The target is a DUF4440 domain-containing protein from Bradyrhizobium, and the sequence shown may be one domain of it. The binding site lies across its β-strands, where hydrophobic side chains mix with polar ones. The binder is a 69-residue miniprotein that faces this surface with its own strands and loops.

Target sequence: MDGQGNDRSGGDPKQKVEAIASEYAASFNKQDGAGIAALFAAGGIHVNPAGPRSDIAEFYQGAFKAGFDHEEITVDQAWPLGSDMALAIGAYRLAGKNQNGAPIETGGIWTATYVTEGGKLKIRLLSAMPKPPPPK

Starting binder: LKPPLVYHRPYVIVQVVELDDGTYRVIVFYQPEGEKWKPATYDLKPEELTFENLRRVVEDAKRRLRRLR

Predicted starting complex, target first:
Amino acid sequence: MDGQGNDRSGGDPKQKVEAIASEYAASFNKQDGAGIAALFAAGGIHVNPAGPRSDIAEFYQGAFKAGFDHEEITVDQAWPLGSDMALAIGAYRLAGKNQNGAPIETGGIWTATYVTEGGKLKIRLLSAMPKPPPPK
Amino acid sequence: LKPPLVYHRPYVIVQVVELDDGTYRVIVFYQPEGEKWKPATYDLKPEELTFENLRRVVEDAKRRLRRLR
């Protein structure tokens, strides 16, 4: 039994997932790629259309260089998975300006699997897939 | 096939992660028409992670999750 007798609030993970999403967006909005990476568990992976990335901070430096400086994250649903994991799904939006000052924007659906690491919920696998641009 | 894996379709999203004991956990997120997203999970041995078995898992998940309505 891995019953920590003082584990008090292992029920609905949505508040914990929302706290992670809030810190994720805050770190993005400060262009703090290391702050984003700190939210991932050891071996945590970001999967995007270019494939899996374990180099979280470096991945985000590319987005910052492209001119993205604002992220909004919505947690739509979260579920517990056993005593030490969680699942979630939601939406994200990235915005900024290109080198000419013109607005740029992308967004889509994210899904994530979380594990508990050192008593804290951490991202094990995050999928963020931008929706294709609308056809003309 | 080796984790991590992600498949993304408009109403079905699949993630596969490796657990500490070496098993592969398949998570199927499914949104039946007009309903909220729902998850189903399956644990596979590494040798069972094949395209055919993933297809079977997804089909089973969709059937089960439609029944829950």

All structures and outcomes here come from computation, with no affinity measured. Each round adds mutations to the baseline, the best design so far, and compares the result with it.

## Round 1: L19R and R25A

As long as L19R and R25A are included, the binder is predicted to fall far short of the baseline. Binder Leu19 rests against target Met85, whereas arginine only grazes Met85 and Leu81. Ala25 gives up the faint contact Arg25 had with the same pair, and the backbone hydrogen bond from binder Glu18 to target Arg124 disappears. Poorer coverage of this hydrophobic patch may be responsible.

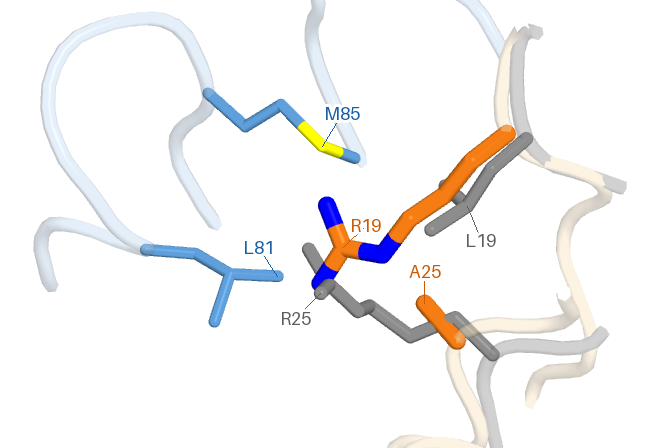
L19R and R25A beside target Leu81 and Met85, with old side chains in gray, new ones in orange and target residues in blue. The close-ups each come from a single predicted structure, whose polar contacts are dashed; the text goes by what most predictions agree on, which may be fewer bonds.

## Round 2: I27Y and P39L

I27Y with P39L is expected to weaken binding severely. In the baseline, binder Ile27 and Pro39 both lie against target Leu87, and Pro39 also meets Trp79. The variant cannot be placed reliably on the target. Both replacements are larger, so crowding is plausible.

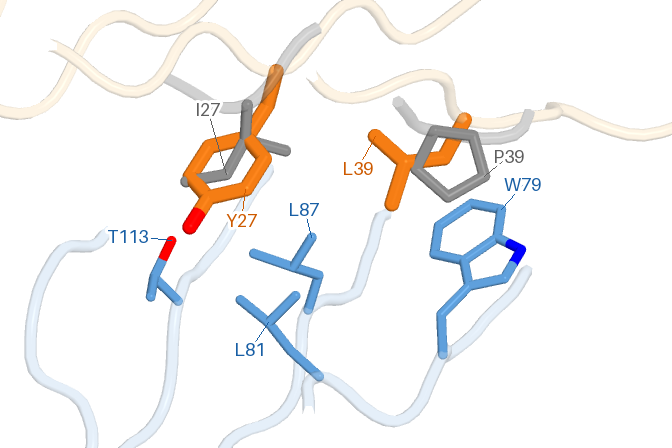
I27Y and P39L near target Trp79, Leu81, Leu87 and Thr113.

## Round 3: V17W, F29V and T41I

The combination of V17W, F29V and T41I is a large predicted regression. Binder Val17 originally contacts target Leu125, Thr41 contacts Leu81, and Phe29 spans Trp79, Leu87 and Thr111. No dependable binding arrangement emerges for the variant. Removing the phenyl ring or adding a bulky tryptophan could each disturb the fit.

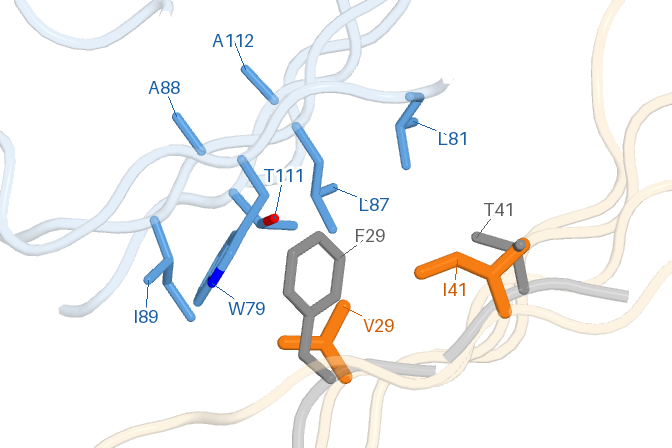
F29V and T41I among target residues including Trp79, Leu81, Leu87 and Thr111.

## Round 4: E33P and R56K

When E33P and R56K are modeled, the complex is stabilized, and this design becomes the baseline. Neither binder position, 33 in a loop or 56 in the helix, has a persistent target contact before or after. The Glu18 hydrogen bond to target Arg124 and the Leu19 contact with Met85 actually drop out, so contacts do not explain the gain. Proline may stiffen the loop, but its effect is not isolated.

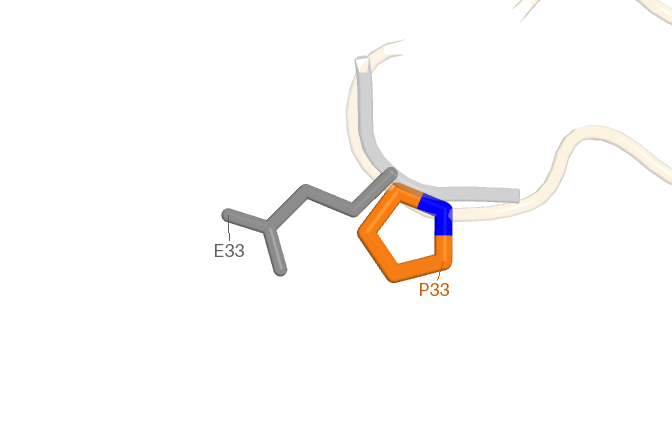
E33P, with no target residue close enough to be drawn.

## Round 5: L5V, V16E and K36D

The computed effect of L5V, V16E and K36D is strongly unfavorable. In the baseline, binder Leu5 and Val16 only brush target Leu125, while Lys36 lies against Gln77. The variant's position is too uncertain to assign contacts. Negative charges now replace both a hydrophobic strand residue and a positive loop residue, and either change could be costly.

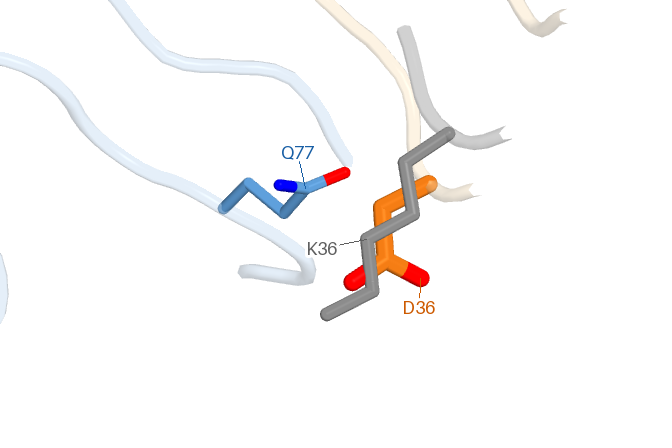
K36D beside target Gln77.

## Round 6: P39V

Owing to P39V, the predicted complex strengthens, and the mutation is carried forward. Binder Val39 touches target Trp79 and Leu87, just as proline did. Elsewhere, binder Val17 reaches Thr113 and Leu19 regains Met85. Position 39 lies in a strand, where β-branched valine is usually more comfortable than proline, which lacks a backbone NH. A more regular strand may therefore seat the binder better.

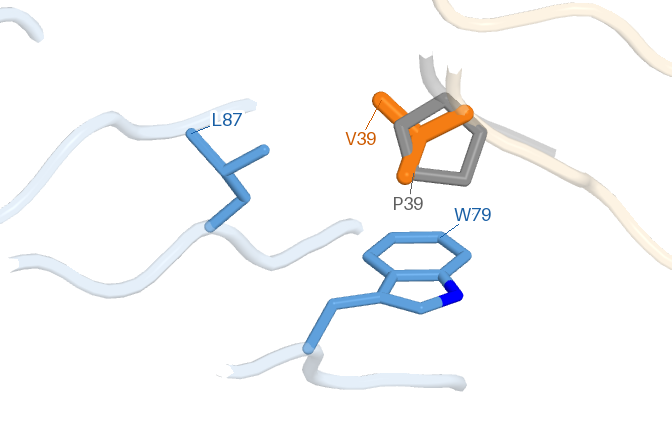
P39V beside target Trp79 and Leu87.

## Round 7: F29N

As long as F29N is present, the binder is expected to underperform the baseline by a wide margin. Binder Phe29 now covers target Trp79, Leu87, Ile89 and Thr111, and with asparagine the model finds no convincing placement. This single mutation shows that the position matters, probably because a small polar amide cannot replace a broad nonpolar ring.

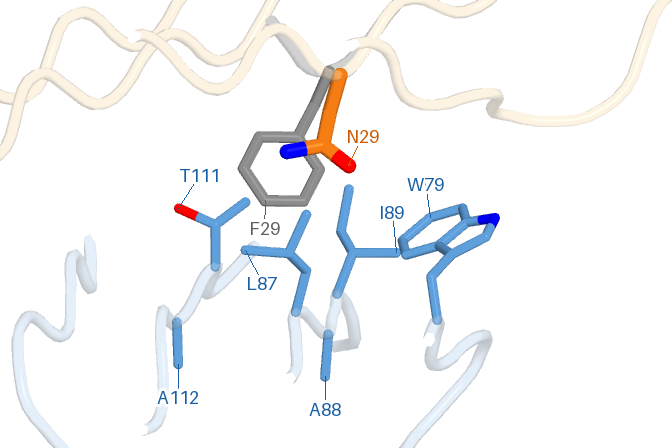
F29N laid onto the earlier design's pose, near target Trp79, Leu87, Ile89 and Thr111.

## Round 8: E18Q and F29L

E18Q with F29L is expected to weaken binding. Binder Gln18 loses the faint contact glutamate made with target Arg124. Leu29 keeps Trp79, Leu87 and Thr111 but misses Ile89. Nearby, binder Ile27 and Trp37 gain contacts while Thr41 leaves Leu81. Leucine appears to be a partial substitute for the ring, although E18Q may share the cost.

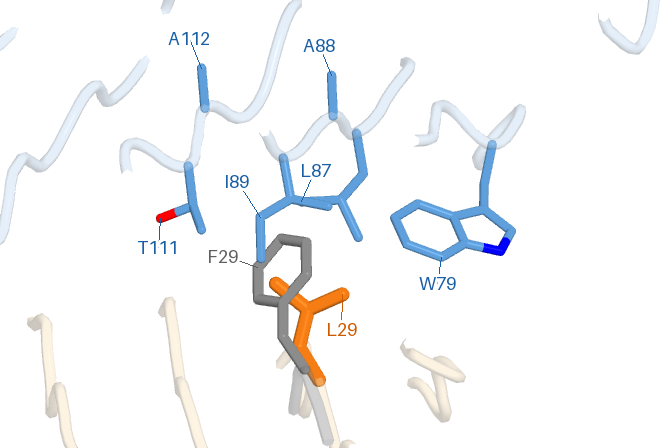
F29L near target Trp79, Leu87, Ile89 and Thr111.

## Round 9: K36S

K36S is a predicted step down from the baseline. Binder Lys36 lies against target Gln77, which the short serine scarcely reaches. Binder Val6 also loses Leu125 and Leu19 loses Met85, though Val17 gains Arg124. Lysine's length probably helps, and its charge may suit the neighboring target Asp76.

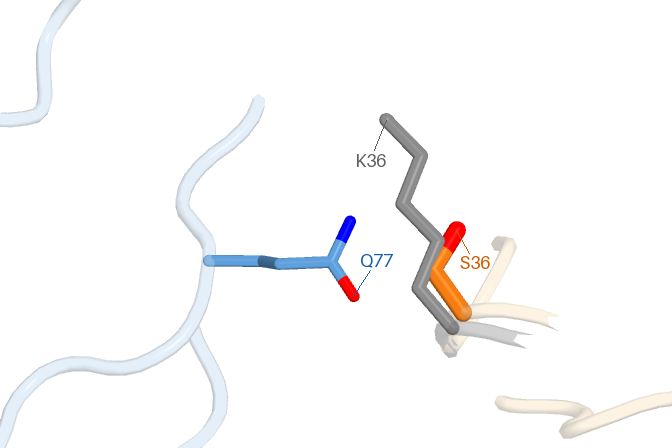
K36S beside target Gln77.

## Round 10: Y11G, Q15H and T41V

When Y11G, Q15H and T41V are modeled, the complex becomes more stable, and all three enter the baseline. Binder loop position 11 has no lasting target contact in either form. Like glutamine, His15 hydrogen-bonds to target Thr111 and Thr113 and nestles against Ala112 and Leu125, but it lacks the bond to the Thr111 backbone. Val41 keeps the Leu81 contact, with a methyl replacing threonine's hydroxyl, which should suit a leucine partner.

Binder Ile27 gains Thr113 and Trp37 gains Trp79, while Val17 loses Thr113 and Leu19 loses Met85. No one mutation can take the credit.

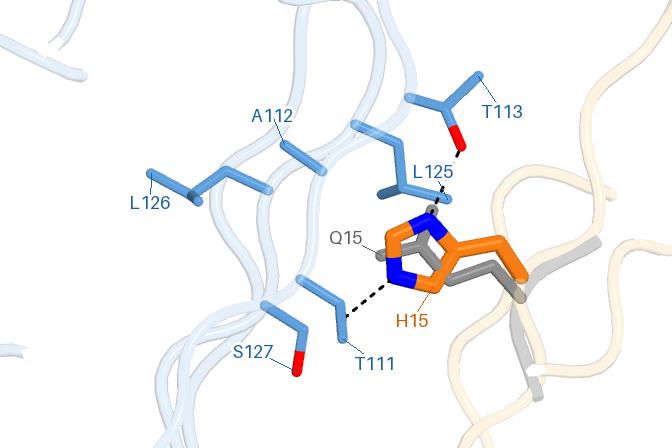
Q15H among target residues including Thr111, Ala112, Thr113 and Leu125.

## Round 11: P4L and I27L

The computed effect of P4L with I27L is highly unfavorable. Binder Leu4 retains proline's contacts with target Ile45 and Leu125 and adds Arg124. Leu27 meets Leu87 and Thr113, as isoleucine did. The contacts do not account for the drop, which might reflect lost proline rigidity or lost β-branching in the strand.

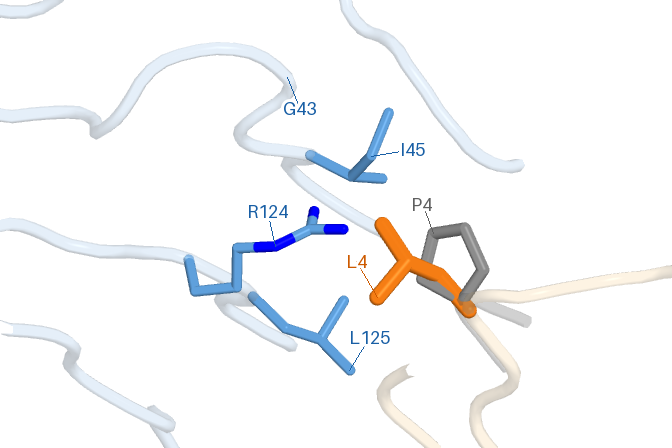
P4L near target Gly43, Ile45, Arg124 and Leu125.

## Round 12: V17I

With V17I, the predicted complex stays about as strong as before, and the baseline keeps valine. Binder Ile17 preserves the contact with target Leu125 and extends to Arg124. The position seems to have room for a slightly larger β-branched residue, without benefiting from it.

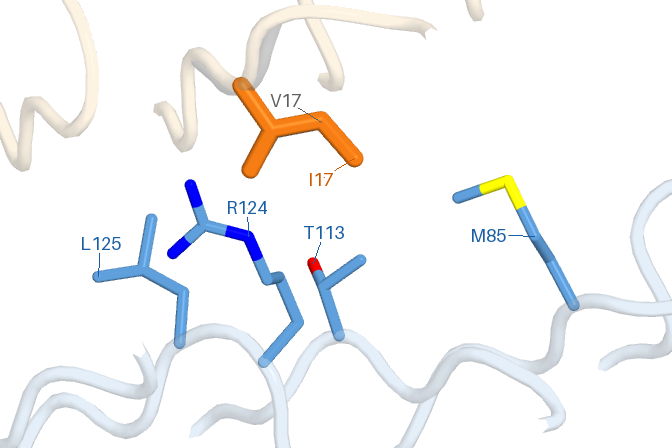
V17I near target Met85, Thr113, Arg124 and Leu125.

## Round 13: P4V, F29M and W37P

As long as it carries P4V, F29M and W37P, the binder is predicted to trail the baseline badly. Baseline Trp37 contacts target Trp79 and Ile89, and its backbone hydrogen-bonds to Gln77. The variant has no trustworthy docked position. It lacks the aromatic rings at both 29 and 37, a plausible cause, and also alters Pro4's contact point with target Ile45 and Leu125.

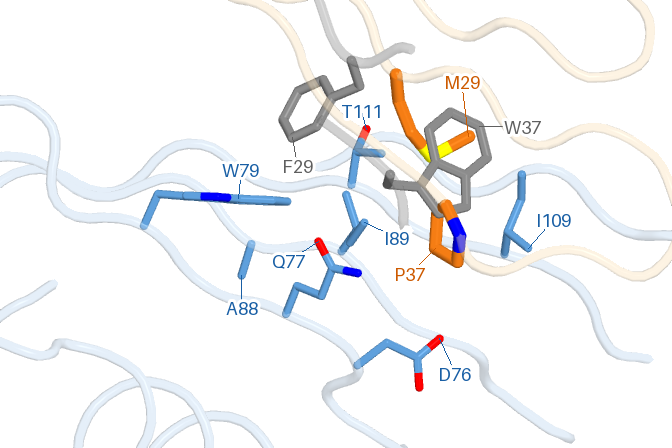
F29M and W37P among target residues including Gln77, Trp79, Ile89 and Thr111.

## Round 14: P4A and H15Q

P4A with H15Q is expected to reduce binding. Binder Ala4 still touches target Ile45 and Leu125, and Gln15 restores the hydrogen bond to the Thr111 backbone. Binder Val17 gains Thr113, but Ile27 loses it and Val6 loses Leu125. An extra hydrogen bond thus does not guarantee a better prediction, and either mutation could underlie the decline.

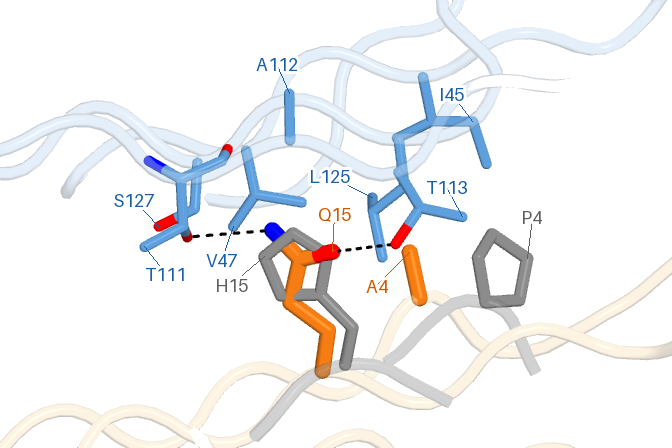
P4A and H15Q near target residues including Ile45, Thr111, Thr113 and Leu125.

## Round 15: H15F, E18T and L19E

Together, H15F, E18T and L19E mark a steep predicted regression. Binder Phe15 keeps histidine's nonpolar contacts and reaches target Ser127, but cannot hydrogen-bond to Thr111 or Thr113. Thr18 loses the backbone bond to Arg124, which the baseline had recovered, and Glu19 loses leucine's light touch on Met85. Binder Val17, Arg25 and Ile27 also shed contacts, though Phe29 gains Ile89. Leaving the threonine hydroxyls without their partner is one likely cost.

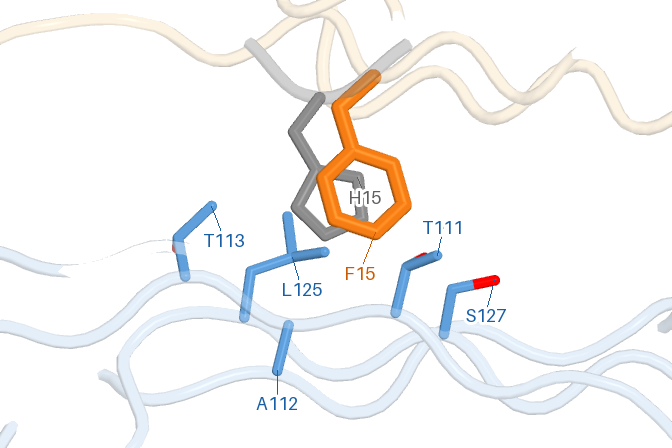
H15F near target Thr111, Ala112, Thr113, Leu125 and Ser127.

## Round 16: V16N and K36R

When V16N and K36R are modeled, the complex is essentially unaffected, and the baseline stands. Binder Asn16 skims target Leu125 as valine did, and Arg36 preserves the Gln77 contact, consistent with a preference for a long, positive side chain. Binder Pro4 loses Ile45 and Leu125, while Leu5 picks up Ile45, Val17 gains Thr113 and Arg25 gains Leu81.

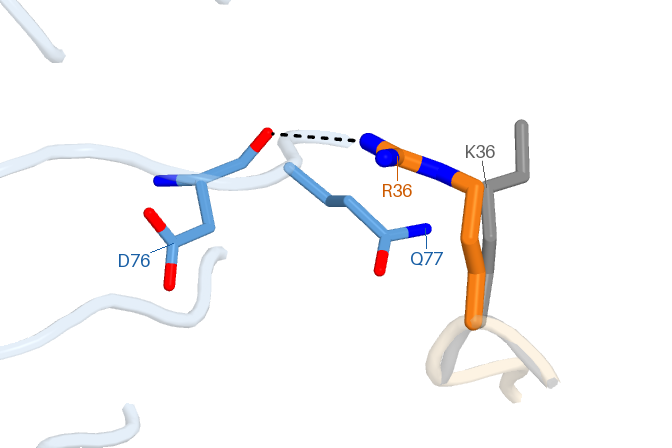
K36R beside target Asp76 and Gln77.

## What the predictions favor

The best design is that of round 10, carrying Y11G, Q15H, E33P, P39V, T41V and R56K. Its interface is modeled with confidence, and it is predicted to bind far better than the starting binder.

Final binder: LKPPLVYHRPGVIVHVVELDDGTYRVIVFYQPPGEKWKVAVYDLKPEELTFENLRKVVEDAKRRLRRLR

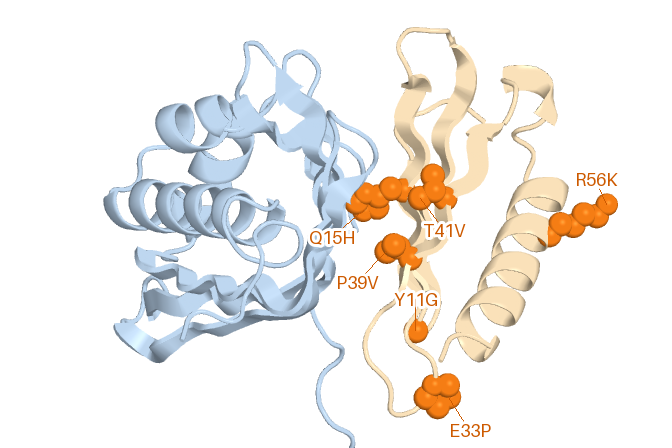
The final complex, with the target in pale blue, the binder in pale orange and side chains that differ from the start as orange spheres.

The predictions favor nonpolar coverage of target Trp79, Leu81, Leu87 and Ile89. The binder supplies this with aromatic Phe29 and Trp37 and β-branched Ile27, Val39 and Val41. Single mutations directly support phenylalanine over asparagine at 29 and valine over proline at 39.

Around target Ile45, Val47 and Leu125, the favored design uses compact Pro4, Val6 and Val17, with isoleucine tolerated at 17. Polar target residues appear to want matching partners: a hydrogen-bonding side chain such as histidine at binder position 15 for Thr111 and Thr113, and lysine or arginine at 36 for Gln77.

The clearest changes to avoid are a small polar residue at 29 and a short one at 36. Phenylalanine at 15, a charge at 19, and replacements of Pro4, Ile27 or Trp37 also accompany weaker predicted binding, though only in combination with other mutations.